Design review of a nanobody against a Myxococcia IraD/Gp25-like domain protein

The nanobody covered a surface of beta strands, bordered by loops and part of a helix, on an IraD/Gp25-like domain-containing protein from Myxococcia. All structures and binding effects described here were computed and would need experimental confirmation.

Target sequence: MSTRGLLSRLEKGHLHPSSHKETPLESITRHLRVLLNTRRGESVSSPGYGILDFNDVVHSYPSALQKIQTSIRTAIQEYEPRLKNVVVVHVPDVHEPAALKFEITAQLALKGSREVLRFRTRVGAGGQLELW

Starting nanobody: QVQLQESGGGLVQPGGSLRLSCAASGFTFSDYFMNWVRQAPGEGREWVSSIRPSGGITYYADSVKGRFTIARDNVKNTLYLLMDSLKSDDTAVYYCARDDPSRVIVSFKHLSWGQGTQVTVSS

The predicted pose of the binder on its target:
Amino acid sequence: MSTRGLLSRLEKGHLHPSSHKETPLESITRHLRVLLNTRRGESVSSPGYGILDFNDVVHSYPSALQKIQTSIRTAIQEYEPRLKNVVVVHVPDVHEPAALKFEITAQLALKGSREVLRFRTRVGAGGQLELW
Amino acid sequence: QVQLQESGGGLVQPGGSLRLSCAASGFTFSDYFMNWVRQAPGEGREWVSSIRPSGGITYYADSVKGRFTIARDNVKNTLYLLMDSLKSDDTAVYYCARDDPSRVIVSFKHLSWGQGTQVTVSS
């Protein structure tokens, strides 16, 4: 049984009336941290959820960068419907060459909003994505 | 002391062209993402285009792809929007806007804005 249903009921049950509502941006950010740190195939109920395993492509440098960019873009476009027109760009860092940095630009696709969002991320040596 | 001054707006017929300019001062222009954002009558602000600090990568909303071109001159500290094939739907106030590079996540609340220039496409 997923934990999403329990948390939703707690929010709707008025047990936390004084809590600040999470903004759409905060919610999207939290979801992106989960999505981009889930390996495709980890979720049985949603096997397409997540991104490619970095270790599966590390030996195909430099083409690995394109595969990672495409995997991130596709995952966001498929599993985060509040974002559209996603562009992922590799940002070289001569001071931290083992870390791969990606900049994500997207439009917010919420009612009444036509704004752009930009997220700065990096992949550490252990393959985990962080917001940079 | 961030100052962004847009110019080049005006009245144009459908199918026409305009070039907008934004003169920037008070910061190191070449270090910042720059944006064009527009606001049509009775609507909220709508992102149009962005350009990276170096100018090497540009971004466009679907509504303007293929018709508008964003450019920057980092020597003159000027941002441009070249608008071709203008339609009545392009009628809006156009704003130049600068990203805050210190933020991990940037949205409209984190932009520094100019005063805007009016573009009117007569039908």

Numbering runs sequentially along each chain, without an antibody scheme. At the start, the binder's CDR3 paired with the backbone of target Arg118 and Arg120, while CDR1, CDR2 and framework residues covered the neighbouring side chains. Each round mutated the baseline, the best nanobody so far.

Round 1 combined Ser50Asp in CDR2 with Val106Gln in CDR3. Both original residues hydrogen-bonded to target Arg118, the valine through its backbone. The variant's predicted affinity decreased sharply. No reliable complex emerged, and the two mutations' effects could not be separated.

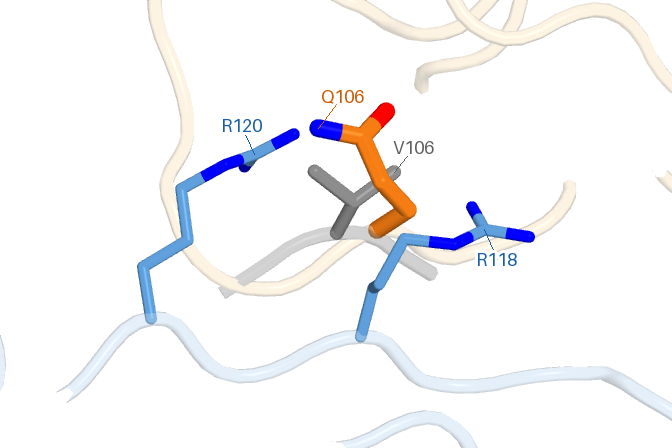
Val106Gln is overlaid on the earlier pose near target Arg118 and Arg120, with the old side chain gray, the new one orange and target residues blue. In every panel, a dashed line is a polar contact in that particular model; a bond that most other predictions lack is treated as absent in the text.

Round 2 tested Tyr59Asn in CDR2, where the tyrosine rested against target Val87 and Thr105. In silico, affinity declined far below the baseline. The binding mode became uncertain, perhaps because asparagine was too small and polar to cover that strand surface.

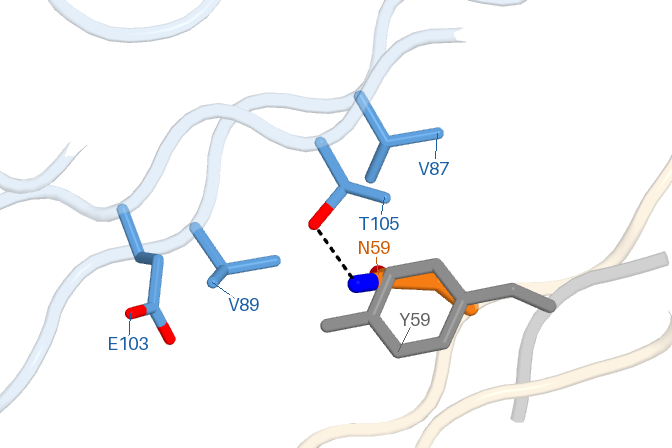
Tyr59Asn is shown with target Val87, Val89, Glu103 and Thr105.

Round 3 paired Asn35Ile in CDR1 with Ile105Val in CDR3. Asn35 hydrogen-bonded to target Arg118, and Ile105 lay against target Leu25, Thr29 and Phe119. The pair was estimated to diminish binding greatly and gave no dependable structure. Removing a polar partner of the arginine was a plausible cause, though neither mutation was isolated.

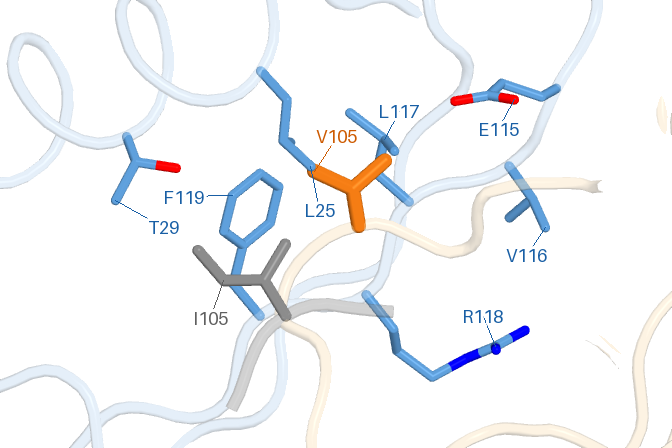
Ile105Val is overlaid on the earlier pose near target Leu25, Thr29 and Phe119.

Round 4 introduced Val104Gly in CDR3. The valine touched target Leu131 and Trp132 and shared a backbone hydrogen bond with target Arg120. The predicted outcome was an improvement, and the variant became the baseline. Glycine kept the backbone bond and binder Ile105 reached target Leu131, although binder Glu46 lost its salt bridge to target Arg114. Glycine's small size and flexibility may have let the loop settle more comfortably.

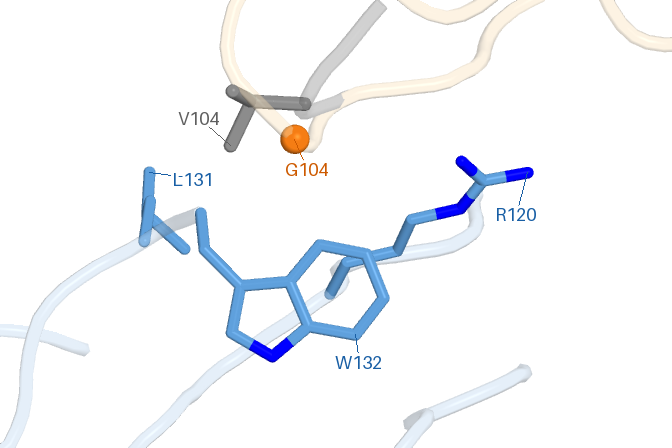
Val104Gly is shown with target Arg120, Leu131 and Trp132.

Round 5 tried Phe108Gly in CDR3, where the phenylalanine met target Glu115 through packing and a backbone hydrogen bond. Computed affinity decreased steeply. The nanobody could not be placed with confidence, suggesting that the ring helped support this end of the loop.

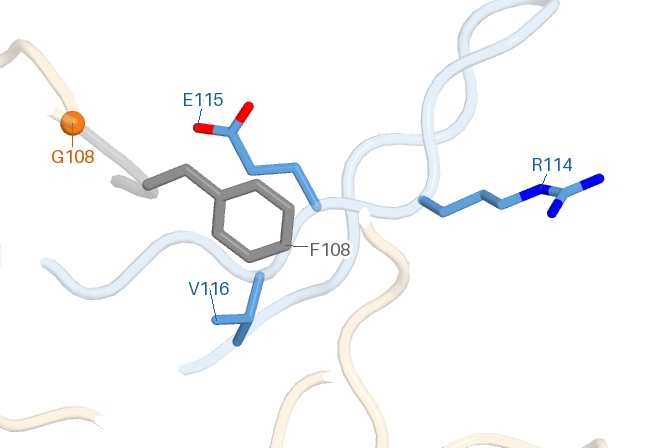
Phe108Gly is overlaid on the earlier pose near target Arg114, Glu115 and Val116.

Round 6 combined Phe33Glu in CDR1 with Ile105Val. Phe33 leaned on target Glu103 and Arg118, and Ile105 on target Leu25, Thr29, Phe119 and Leu131. In silico, affinity improved over the baseline, and both mutations were kept. Glu33 formed a salt bridge with target Arg118, despite sitting near the like-charged target Glu103. Val105 still touched target Leu25 and Phe119 and gained a backbone hydrogen bond with target Trp132, while binder Trp47 exchanged target Gln107 and Arg114 for Val87 and Thr105. Charge pairing may have helped, but the gain belonged to the pair. Valine's acceptance here also cast suspicion on Asn35Ile in round 3.

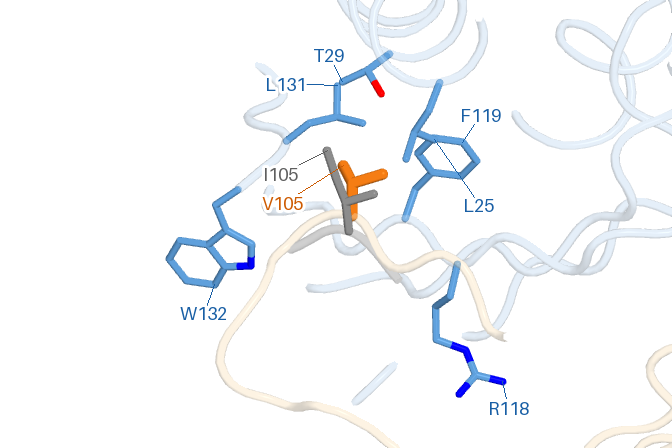
Ile105Val is shown with target Leu25, Thr29, Phe119, Leu131 and Trp132.

Round 7 introduced Val106Tyr and Ser107Trp in CDR3. Val106 paired with the backbone of target Arg118, and Ser107 hydrogen-bonded to target Glu115. Modelling estimated that the pair diminished binding severely. No clear arrangement emerged, and adjacent bulky rings may have disrupted the loop's backbone pairing.

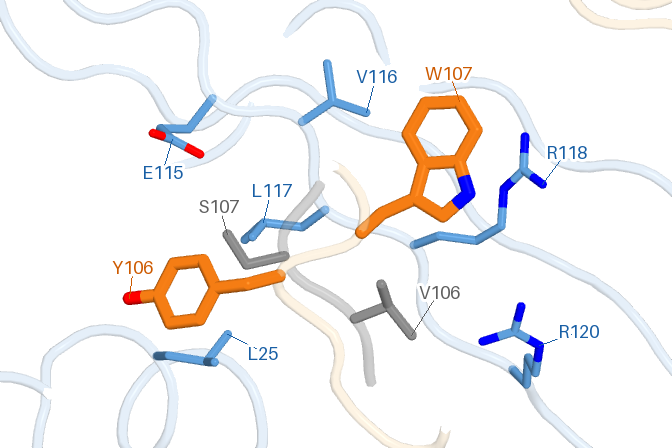
Val106Tyr and Ser107Trp are shown with target Glu115, Val116, Leu117 and Arg118.

Round 8 tested Val106Trp alone, at the same backbone contact with target Arg118. The predicted outcome was a large loss, with no trustworthy placement. Valine's compact, beta-branched side chain favors an extended backbone, which may explain its fit here.

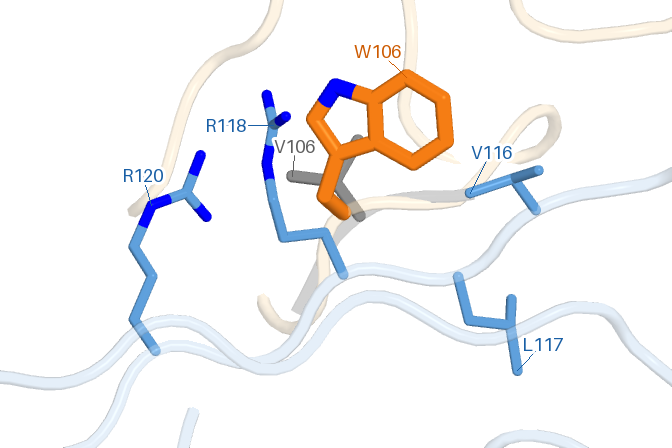
Val106Trp is shown with target Val116, Leu117, Arg118 and Arg120.

Round 9 paired Asp99Asn with Phe108Asp, both in CDR3. Asp99 formed salt bridges with target Arg118 and Arg120, near target Glu103. Phe108 now lay against target Val116 and Arg118 and bonded to the former's backbone. Predicted affinity decreased greatly, and the complex was poorly defined. Losing the charge at 99, the ring at 108 or both could have been responsible.

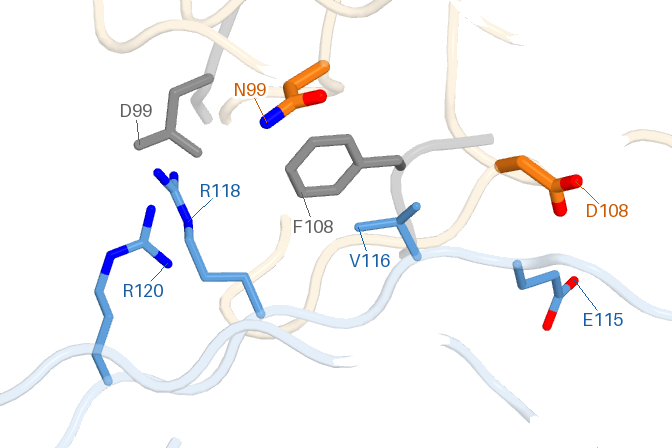
Phe108Asp and Asp99Asn are shown with target Val116, Arg118 and Arg120.

Round 10 revisited those contacts with Asp99Glu and Phe108Met. In silico, affinity fell far below the baseline, and no convincing interface formed. Because the pair preserved charge at 99 and hydrophobicity at 108, length or shape probably mattered at one or both sites.

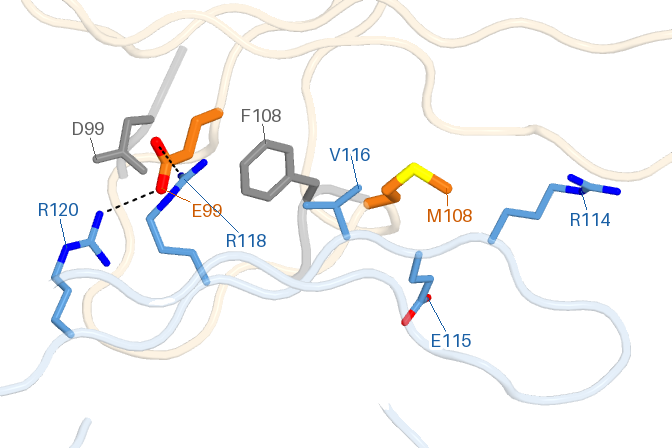
Phe108Met and Asp99Glu are shown with target Val116, Arg118 and Arg120.

Round 11 combined Val106Trp and Phe108Val, at residues paired with the backbones of target Arg118 and Val116, respectively. The mutations were estimated to diminish binding greatly. Trp106 kept its backbone bond and lay across target Val116, Leu117 and Arg118, but Val108 made no lasting contact. Binder Asn35 and Tyr59 also lost their hydrogen bonds to target Arg118. The added packing apparently could not offset these losses.

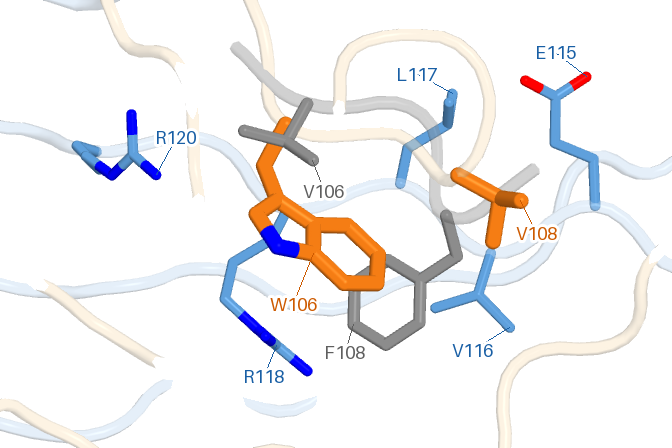
Val106Trp and Phe108Val are shown with target Val116, Leu117 and Arg118.

Round 12 tried Glu33Pro with Val105Phe. Glu33 formed a salt bridge with target Arg118, while Val105 met target Leu25, Phe119 and Trp132. The computed outcome was a heavy loss, leaving the geometry uncertain. Proline removed a charge and may have distorted CDR1, while phenylalanine may have been too large for its site.

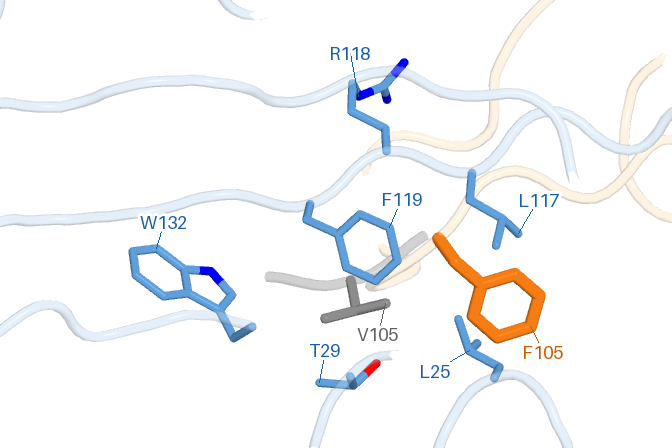
Val105Phe is shown with target Leu25, Thr29, Phe119 and Trp132.

Round 13 tested Ile57Met in CDR2, where the isoleucine touched target Pro92. Predicted affinity was roughly maintained, and the baseline kept Ile57. Methionine touched target Val89 instead, binder Arg45 gained a backbone hydrogen bond to target Gln107, and binder Arg52 left target Val91. These exchanges seemed to balance.

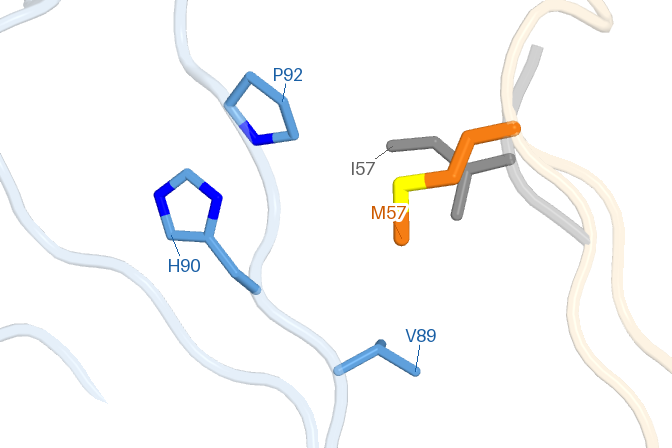
Ile57Met is shown with target Val89, His90 and Pro92.

Round 14 paired Asp99Leu with Gly104Pro. Asp99 bridged target Arg118 and Arg120, and Gly104 bonded to the backbones of target Arg120 and Trp132. In silico, affinity declined steeply relative to the baseline, with no reliable structure. Leucine cannot form a salt bridge and proline cannot donate a backbone hydrogen bond, so either could have contributed.

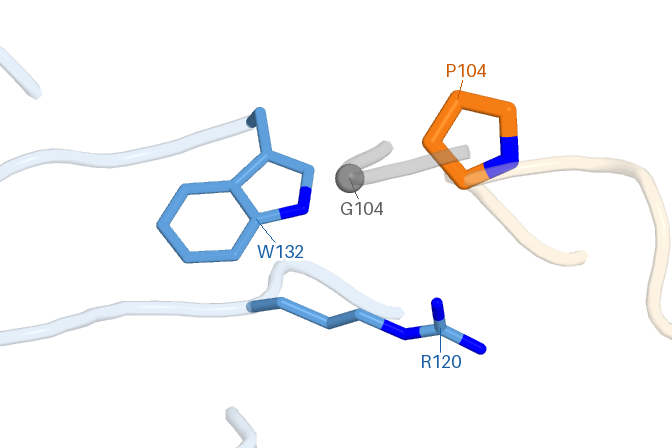
Gly104Pro is shown with target Arg120 and Trp132.

Round 15 introduced Val105Trp and Lys109Asn in CDR3. Val105 sat against target Leu25 and Phe119, and Lys109 against target Glu115. Modelling estimated much weaker binding and did not settle on a complex. Crowding at 105 would fit round 12 as well, although the lysine's removal could also have mattered.

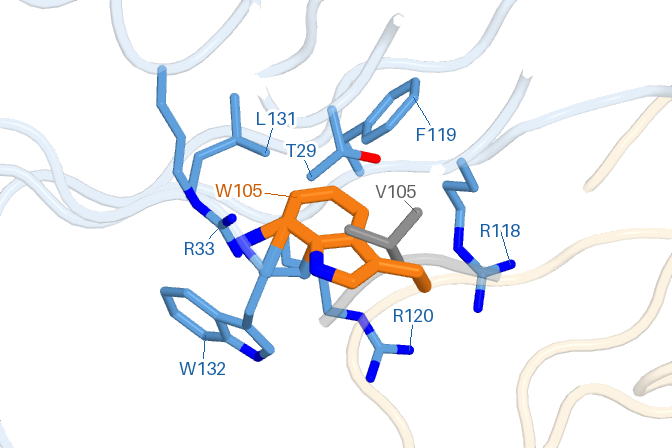
Val105Trp is shown with target Thr29, Arg33, Phe119 and Trp132.

Round 16 combined Asn35Glu with Gly56Asp in CDR2. Asn35 hydrogen-bonded to target Arg118, while Gly56 had no consistent partner. The predicted outcome was an improvement, and both mutations entered the baseline. Glu35 formed a salt bridge with target Arg118, whereas Asp56 still made no stable contact. Binder Glu33 added a salt bridge to target Arg120 and binder Tyr59 reached target Glu103, although binder Arg52 now lay near the like-charged Arg120. Better charge pairing around the arginines was the likely reason, but an indirect role for Asp56 remained possible.

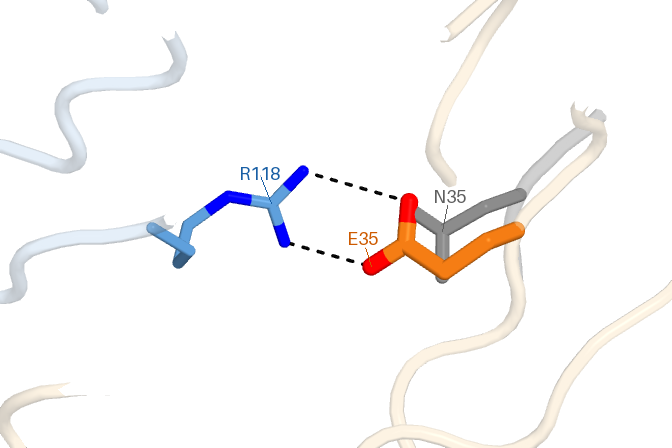
Asn35Glu is shown with target Arg118.

Round 17 tested Glu33Lys with Val106Asp. Glu33 bridged target Arg118 and Arg120, and Val106 paired with the backbone of that Arg118. Computed affinity decreased sharply, and no credible complex emerged. Lysine may have repelled the arginines, and aspartate may have destabilized the extended loop.

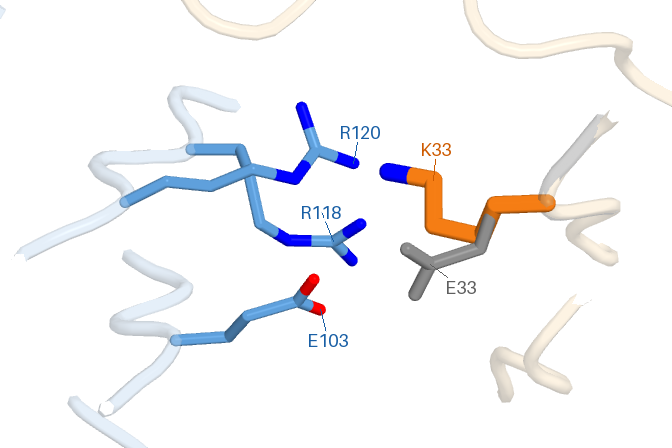
Glu33Lys is overlaid on the earlier pose near target Glu103, Arg118 and Arg120.

The best design was the round 16 variant, carrying Phe33Glu, Asn35Glu, Gly56Asp, Val104Gly and Ile105Val. Its interface was modelled with confidence, and it was predicted to bind far better than the start.

Final nanobody: QVQLQESGGGLVQPGGSLRLSCAASGFTFSDYEMEWVRQAPGEGREWVSSIRPSGDITYYADSVKGRFTIARDNVKNTLYLLMDSLKSDDTAVYYCARDDPSRGVVSFKHLSWGQGTQVTVSS

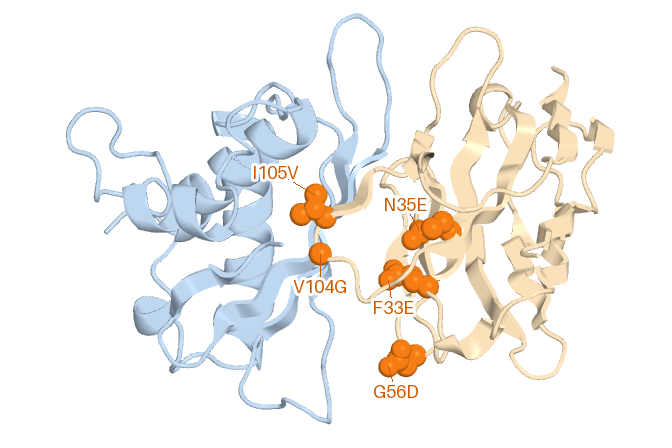
The final complex is shown with the target pale blue, the binder pale orange and side chains that differ from the start as orange spheres.

Overall, the predictions favored acidic side chains around target Arg118 and Arg120, supplied by binder Glu33, Glu35 and Asp99 and supported by hydrogen bonds from Ser50 and Tyr59. They also favored a CDR3 running along the target's strand, with glycine at 104, compact branched residues at 105 and 106, and phenylalanine at 108. Binder Val105 met the hydrophobic patch at target Leu25 and Phe119, while binder Ser107 and Lys109 engaged target Glu115. Binder Trp47 and Tyr59 covered the strand surface with their rings, and position 57 accepted isoleucine or methionine.

The clearest mutations to avoid were Tyr59Asn, Phe108Gly and Val106Trp, each predicted to be very damaging alone. With less certainty, because they came in pairs, the predictions also disfavored proline or lysine at binder position 33, isoleucine at 35, aspartate at 50, the tested replacements of Asp99, proline at 104, polar residues at 106 and large rings at 105 or 107.